Design review of a nanobody against ribosomal silencing factor RsfS

This site on the bacterial ribosomal silencing factor RsfS posed a problem of hydrophobic fit. Aromatic rings and aliphatic side chains from helices, strands and loops formed an uneven surface, with an asparagine and an aspartate among them. A binder had to cover the nonpolar groups without leaving buried polar atoms unpaired. All structures and binding effects described here were computed, and none was measured.

Target sequence: MKEAKVRTGSAEADNAAISMECARSLDEKKAEGIVLLDLRRVNSYFDYFLIATGNSRVHCRSLARELQRVMIGKGVRSHNRPDYDSGWIVIDFGGLIVHIFTSETRDYYQLEKLWGDGDRLSY

Starting nanobody sequence: QVQLQESGGGLVQAGGSLRLSCAASGTIFSINVMGWYRQAPGKERELVAGIMPGSVTYYADSVKGRFTISRDNAKNTVYLQMNSLKPEDTAVYYCAVAPLLRGLLRRDFDYWGQGTQVTVSS

Modelled complex:
Amino acid sequence: MKEAKVRTGSAEADNAAISMECARSLDEKKAEGIVLLDLRRVNSYFDYFLIATGNSRVHCRSLARELQRVMIGKGVRSHNRPDYDSGWIVIDFGGLIVHIFTSETRDYYQLEKLWGDGDRLSY
Amino acid sequence: QVQLQESGGGLVQAGGSLRLSCAASGTIFSINVMGWYRQAPGKERELVAGIMPGSVTYYADSVKGRFTISRDNAKNTVYLQMNSLKPEDTAVYYCAVAPLLRGLLRRDFDYWGQGTQVTVSS
């Protein structure tokens, strides 16, 4: 049987640290409105959400590809094939789901208002 | 407005399979969240499965490993393949379109279908 998640103890700490590193990488690449949420206390489907805004579709694609590079370096592959030309790019890294929006699309969905039940993490 | 039409329900023996379809028409954004909910008699409507942009999927624990959600964006259609059905899967199944958070926070979906009955006999 394949490892579904790495063993829970160390793997959970690793997921938080990896998620914080992803948030810092987005910040270095000038993403705006970066929010990292720990959903484990309030949600049985997801562990972490990382939400950010790019200033254009091209910038959003660049941010998404940067996170793929960071995660490949950590031995983590995405579970989906993102639509990199979308105004809402979603990348499933298992323990972390990344949401990269143009600001127009983010305003329309107001995603962080709806996910406000989660615990915000500093990065 | 969005119109949602479910199909594929019916009566099936325990251990059997069904495939539900939901066709969406009207004003639909290709980046919407689509999902399936179910409601058994006397119970609240509950999430079964959802699908986000980029085909990111999620499932209720009770169906994980048995049900598979998928979508065809060109046809604005979402599917639910239900395998290894159990009597406790008996419910009216509803297709819905809404942001994921609204669905997780309960009854905040903007659009619902009329539902399709799934009955699993023992």

Residues are numbered sequentially along each chain, without an antibody numbering scheme. In the starting binder, Ile31 and Val33 of CDR1 lay against target Trp88. CDR2 covered target Tyr45, Phe46, Asn80 and the strand bearing Trp88, Val90 and Asp92, while CDR3 reached target Phe46 and the helical Leu111, Leu114 and Trp115. Each design was made by editing the best binder so far, called the parent sequence, and was compared with it.

Leucine in place of Val33, isoleucine in place of Val56 and valine in place of Leu100, one in each CDR, were predicted to disfavor complex formation strongly. Val33 had rested on target Trp88, and Val56 on target Asn80, Val90 and Asp92, while Leu100 had no stable partner. The variant could not be placed reliably, so crowding by the larger side chains remained only a possibility.

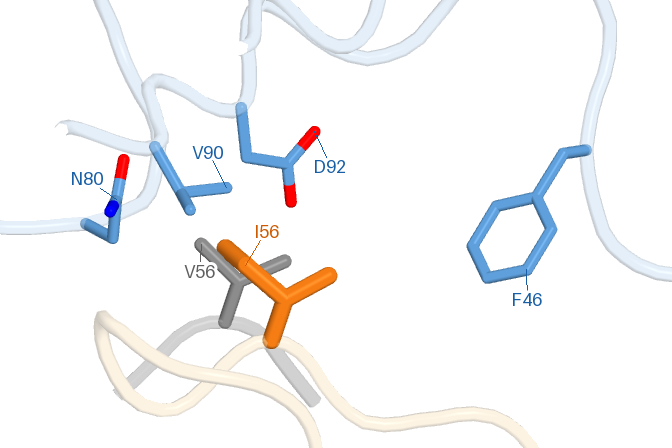
Isoleucine (orange) in place of binder Val56 (gray), with target Phe46, Asn80, Val90 and Asp92 in blue. Here and below, any dashes link polar atoms that lie close in one sampled model; a bond that most other predictions lack is treated as absent in the text.

According to the prediction, the design with isoleucine in place of Val56, leucine in place of Pro99 and isoleucine in place of Leu100 bound far worse than the parent sequence. Pro99 in CDR3 had only grazed target Tyr109, but its ring may have restrained the loop. The isoleucine facing target Val90 was equally suspect, and no dependable pose emerged to decide between them.

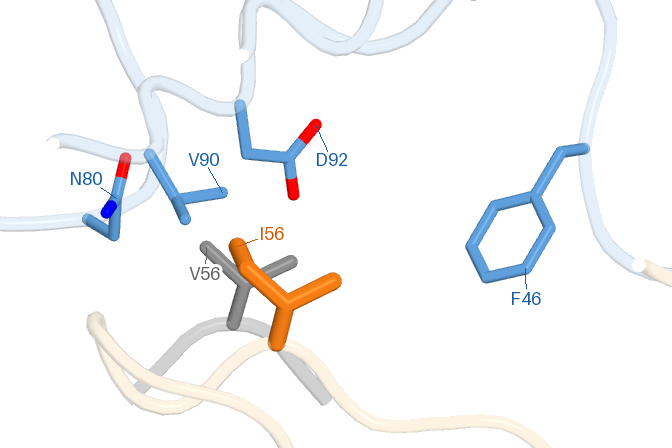
Isoleucine in place of binder Val56, beside target Phe46, Asn80, Val90 and Asp92.

For alanine in place of Leu101 and phenylalanine in place of Leu104, both in CDR3, predicted binding deteriorated. Leu101 had nestled against target Leu111, Leu114 and Trp115, and Leu104 against target Phe46. Alanine plausibly left the helical patch uncovered, although the new pose was uncertain and the phenylalanine could have contributed.

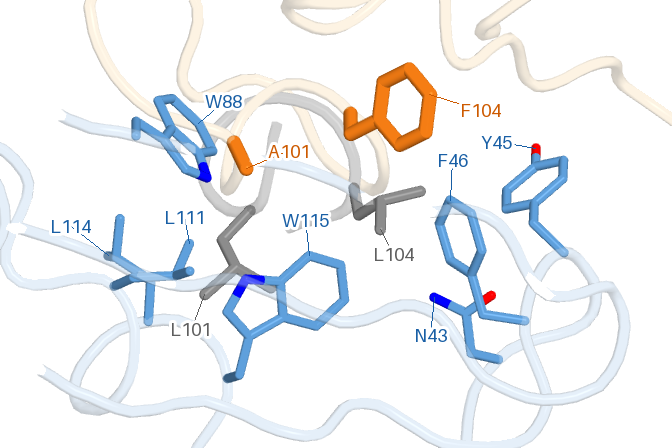
Alanine in place of Leu101 and phenylalanine in place of Leu104, overlaid on the parent pose near target Phe46, Leu111, Leu114 and Trp115.

The model suggested that tyrosine in place of Asn32, tryptophan in place of Leu101 and isoleucine in place of Arg102 left affinity much lower than before. Asn32 in CDR1 had made no lasting contact, whereas Leu101 and Arg102 had both leaned on target Leu114. Despite the added hydrophobic bulk, no convincing complex was found.

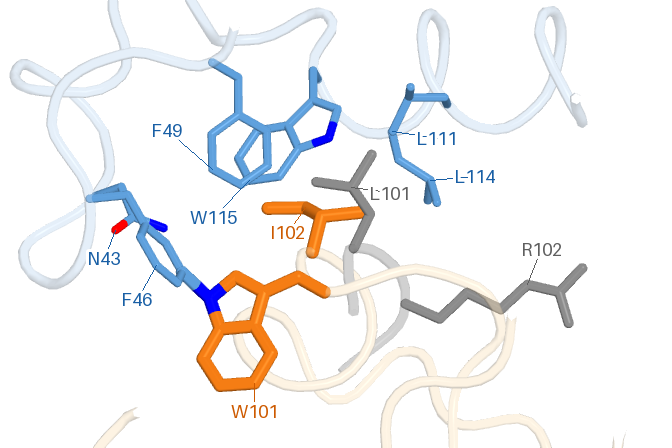
Tryptophan in place of Leu101 and isoleucine in place of Arg102, with target Phe46, Leu111, Leu114 and Trp115.

Put simply, lysine in place of Ser30, phenylalanine in place of Leu100 and glycine in place of Arg107 were expected to make the binder stick more tightly. Phe100 now lay against target Tyr109, probably because a flat ring offered the tyrosine more surface than leucine had. Lys30 in CDR1 sat near the like charge of target Arg57, and position 107 in CDR3 still lacked a partner. Binder Leu105 moved from target Leu114 to Phe46. No edit was isolated, and all three entered the parent sequence.

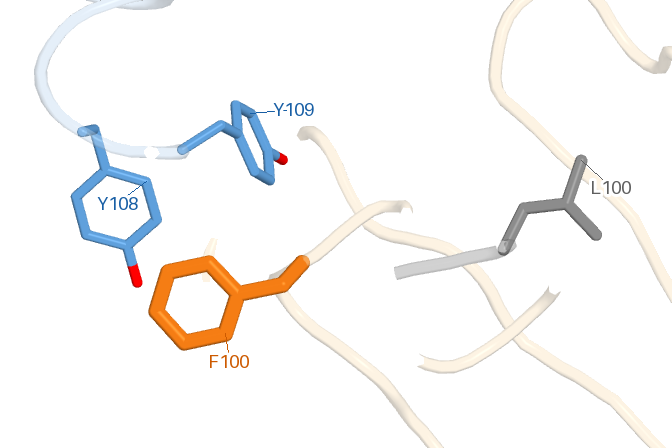
Phenylalanine in place of Leu100 near target Tyr108 and Tyr109, with the old binder overlaid on the new pose.

Serine in place of Asn32, with glutamate in place of both Tyr58 and Tyr59, was computed to disfavor complex formation heavily. Asn32 had brushed target Trp88 and Tyr109. In CDR2, Tyr58 had covered target Tyr45 and Phe46, and binder Tyr59 had just reached the former. No reliable pose remained, perhaps because carboxylates are costly to bury against aromatic rings.

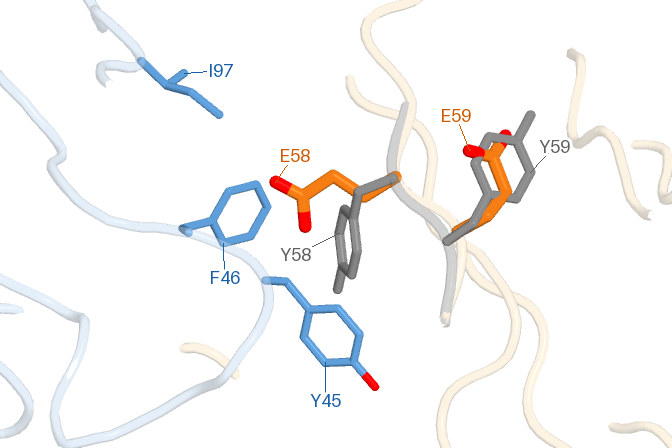
Glutamate in place of Tyr58 and Tyr59, overlaid on the parent pose near target Tyr45, Phe46 and Ile97.

By the prediction, the design with serine in place of Asn32 and glycine in place of Ser55 bound worse than the parent sequence. Ser32 lost the light contact with target Trp88 and Tyr109, and position 55 in CDR2 had no steady partner before or after. Binder Ile31 traded target Trp88 for Tyr109, while binder Val33 and Pro53 left target Trp88 and Val90, respectively, suggesting a looser hold on that strand.

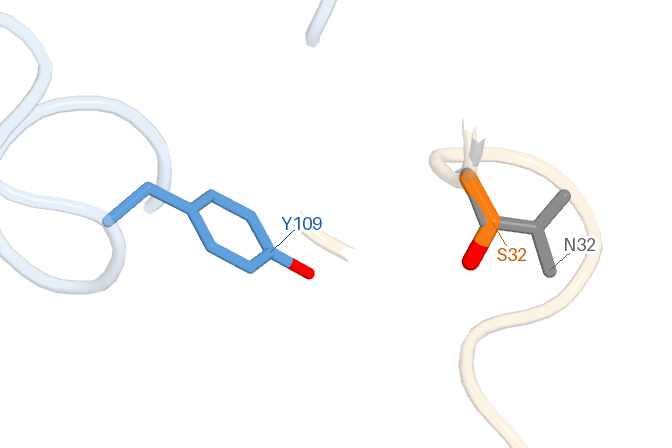
Serine in place of binder Asn32, with target Tyr109.

With isoleucine in place of Met52 and glycine in place of Ser55, modelled binding deteriorated sharply. Met52 in CDR2 had pressed on target Phe46, whereas Ile52 only skimmed target Phe46 and Phe49. The pose shifted: binder Val56 exchanged target Asn80 for Phe46, and binder Phe100 reached target Trp88 as binder Val33 left it. Glycine may have loosened CDR2, but these exchanges did not explain the size of the loss.

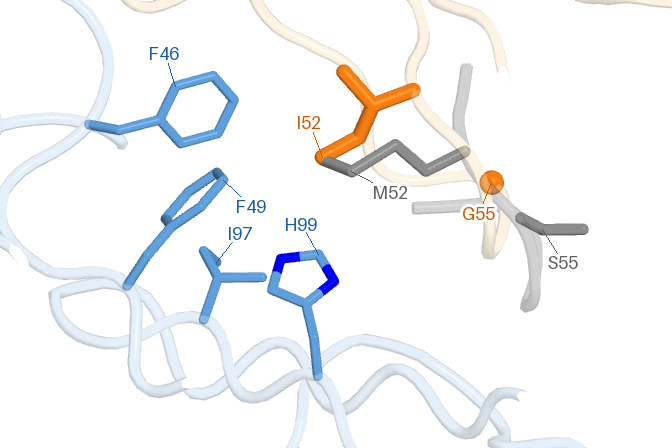
Isoleucine in place of Met52 and glycine in place of Ser55, with target Phe46, Phe49, Ile97 and His99.

The model suggested that serine in place of Asn32 and proline in place of Arg106 left affinity far lower. Arg106 in CDR3 had formed a salt bridge with target Asp117, which proline cannot do, and serine shortened the side chain near target Trp88 and Tyr109. Without a trustworthy pose, the loss could not be assigned to either edit.

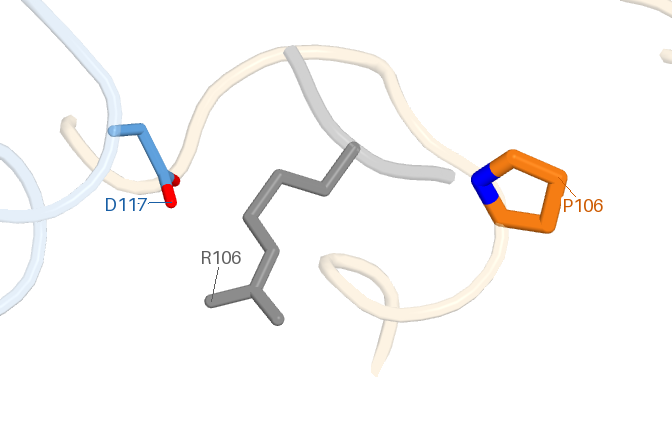
Proline in place of Arg106, overlaid on the parent pose near target Asp117.

In short, serine in place of Asn32 and isoleucine in place of Met52 were predicted to make the binder stick much less tightly. Ser32 had no lasting contact, and Ile52 left target Phe46 for a faint touch on target Val90 and His99. Binder Val33 lost target Trp88, binder Leu105 returned from target Phe46 to Leu114, and binder Leu104 gained target Phe49. Thinner cover of target Phe46 and Trp88 may have contributed.

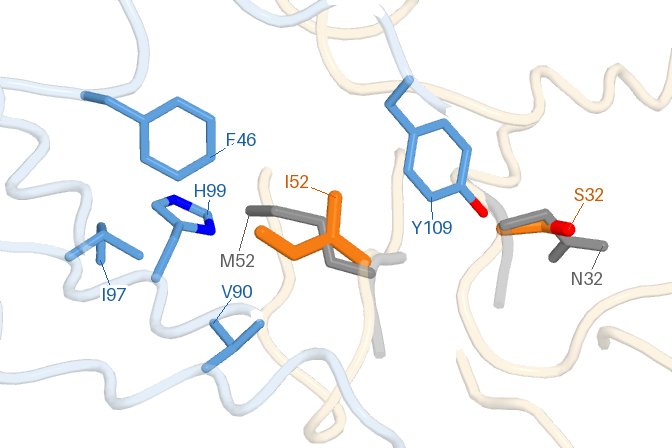
Isoleucine in place of Met52 and serine in place of Asn32, with target Phe46, Val90, His99 and Tyr109.

Phenylalanine in place of Tyr58, asparagine in place of Tyr59 and tyrosine in place of Leu101 were predicted to disfavor complex formation greatly. The CDR2 positions kept their partners, while Tyr101 lost target His99 and gained target Leu111 and Trp115. The pose shifted, with binder Asn32 gaining a hydrogen bond to target Tyr109 and binder Ile31 leaving target Trp88. The larger ring at 101 may have fitted poorly, though the contacts alone did not show this.

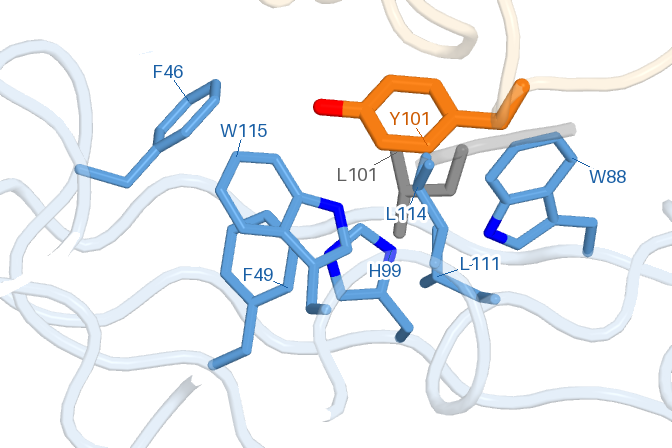
Tyrosine in place of Leu101, among target Phe49, Trp88, His99, Leu111, Leu114 and Trp115.

According to the prediction, the design with tryptophan in place of Phe29 and phenylalanine in place of Gly54 bound far worse than the parent sequence. Position 29 in CDR1 lost target Tyr108, and position 54 in CDR2 lost its backbone hydrogen bond to target Asn80. In a different pose, Phe54 lay among target Phe46, Phe49, Trp88 and their neighbours, its backbone bonded to target Trp115. The original arrangement probably had no room for that ring.

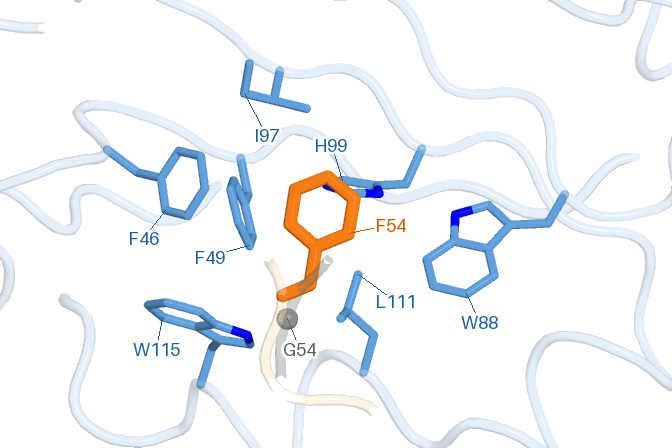
Phenylalanine in place of Gly54 near target Phe46, Phe49, Trp88 and Trp115, with the old binder overlaid on the new pose.

For isoleucine in place of Met52 and proline in place of Arg106, predicted binding improved greatly, and both edits entered the parent sequence. Ile52 only grazed target Phe46, and the salt bridge to target Asp117 was gone. In the shifted pose, however, binder Asn32 lay against target Tyr109 and hydrogen-bonded to it, and binder Leu101 gained target Phe46. Binder Ile31 and Val33 released target Trp88, and binder Pro53 released target Val90. Branched isoleucine and rigid proline may have helped indirectly by shaping their loops. Each had fared badly alongside serine at 32 or glycine at 55, so the accompanying edit evidently mattered.

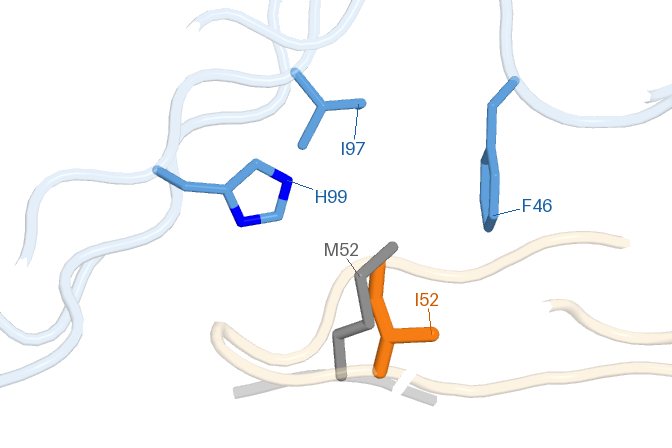
Isoleucine in place of binder Met52, with target Phe46, Ile97 and His99.

The model suggested that glutamate in place of Asn32, threonine in place of Ile52 and phenylalanine in place of Leu105 left affinity much lower. The amide bonded to target Tyr109 became a charged group, position 52 turned polar beside target Phe46, and a ring replaced a leucine that had just reached target Tyr45. Any of these could have hurt, and no reliable pose resulted.

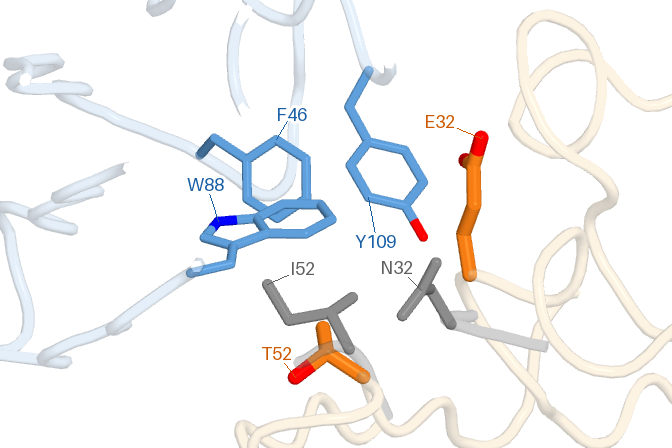
Glutamate in place of Asn32 and threonine in place of Ile52, overlaid on the parent pose near target Phe46, Trp88 and Tyr109.

Put simply, methionine in place of Asn32, isoleucine in place of Pro99 and phenylalanine in place of Leu101 were expected to make the binder stick far less tightly. Its placement became uncertain. Methionine lacked the amide that had suited target Tyr109, the nearby proline's restraint was gone, and phenylalanine may have crowded the leucine's seat against target Phe46, Phe49 and Leu111.

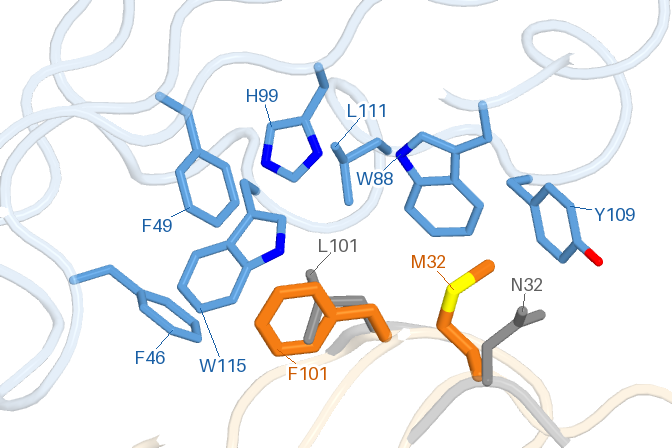
Phenylalanine in place of Leu101 and methionine in place of Asn32, overlaid on the parent pose near target Phe46, Phe49, Tyr109 and Leu111.

Valine in place of Leu101 and phenylalanine in place of Leu105 were computed to disfavor complex formation strongly, leaving no dependable pose. Leu101 had combined its nonpolar contacts with a backbone hydrogen bond to target Trp115, and the shorter valine may have been unable to manage both. An effect of the new ring near target Tyr45 could not be excluded.

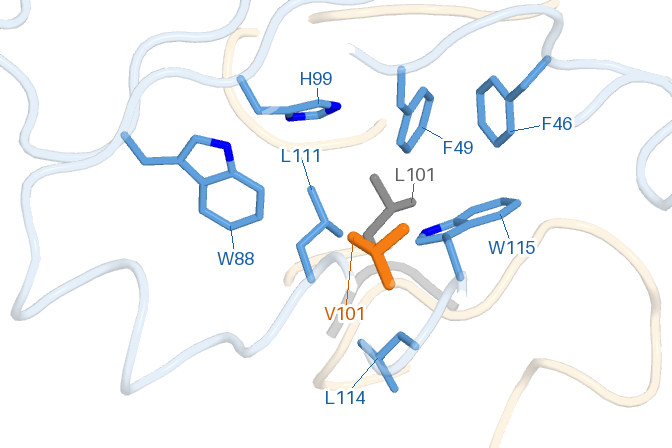
Valine in place of Leu101, overlaid on the parent pose near target Phe46, Phe49, Leu111 and Trp115.

By the prediction, the design with serine in place of Lys30 and leucine in place of Phe100 bound worse than the parent sequence. Either residue at 30 touched target Tyr109 lightly. Phe100 had spanned target Tyr108 and Tyr109, whereas leucine reached only the latter. This pointed to the ring, although the two reversions were not tested separately.

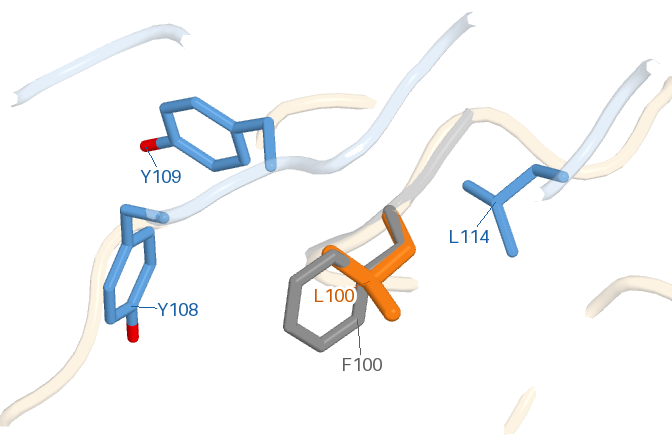
Leucine in place of binder Phe100, with target Tyr108, Tyr109 and Leu114.

The best design overall therefore carried lysine in place of Ser30, isoleucine in place of Met52, phenylalanine in place of Leu100, proline in place of Arg106 and glycine in place of Arg107. It was predicted to bind far better than the starting nanobody, with a confidently modelled interface.

Final nanobody sequence: QVQLQESGGGLVQAGGSLRLSCAASGTIFKINVMGWYRQAPGKERELVAGIIPGSVTYYADSVKGRFTISRDNAKNTVYLQMNSLKPEDTAVYYCAVAPFLRGLLPGDFDYWGQGTQVTVSS

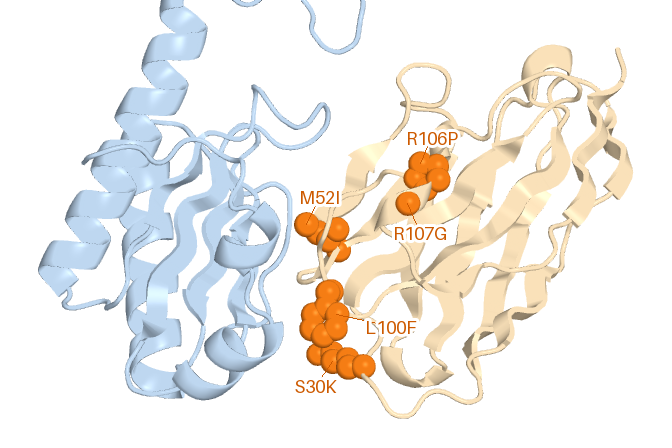
The whole final complex, with the target pale blue, the binder pale orange and side chains that differ from the start as orange spheres.

The predictions favored a leucine at binder position 101 against target Phe46, Phe49 and Leu111, an aromatic ring at binder 100 across target Tyr108 and Tyr109, and an asparagine at binder 32 resting on target Trp88 and bonded to Tyr109. In CDR2 they favored keeping Pro53 on target Trp88, the small Gly54 and Val56 beside target Asn80, and an aromatic at 58 over target Tyr45 and Phe46, which binder Leu104 also covered. Binder Ile52 and Pro106 were favored as a pair, even at the cost of a salt bridge. They disfavored designs that resized binder Leu101, replaced Asn32, enlarged Gly54 or put acids at 58 and 59, with the caution that each of those edits had arrived alongside others.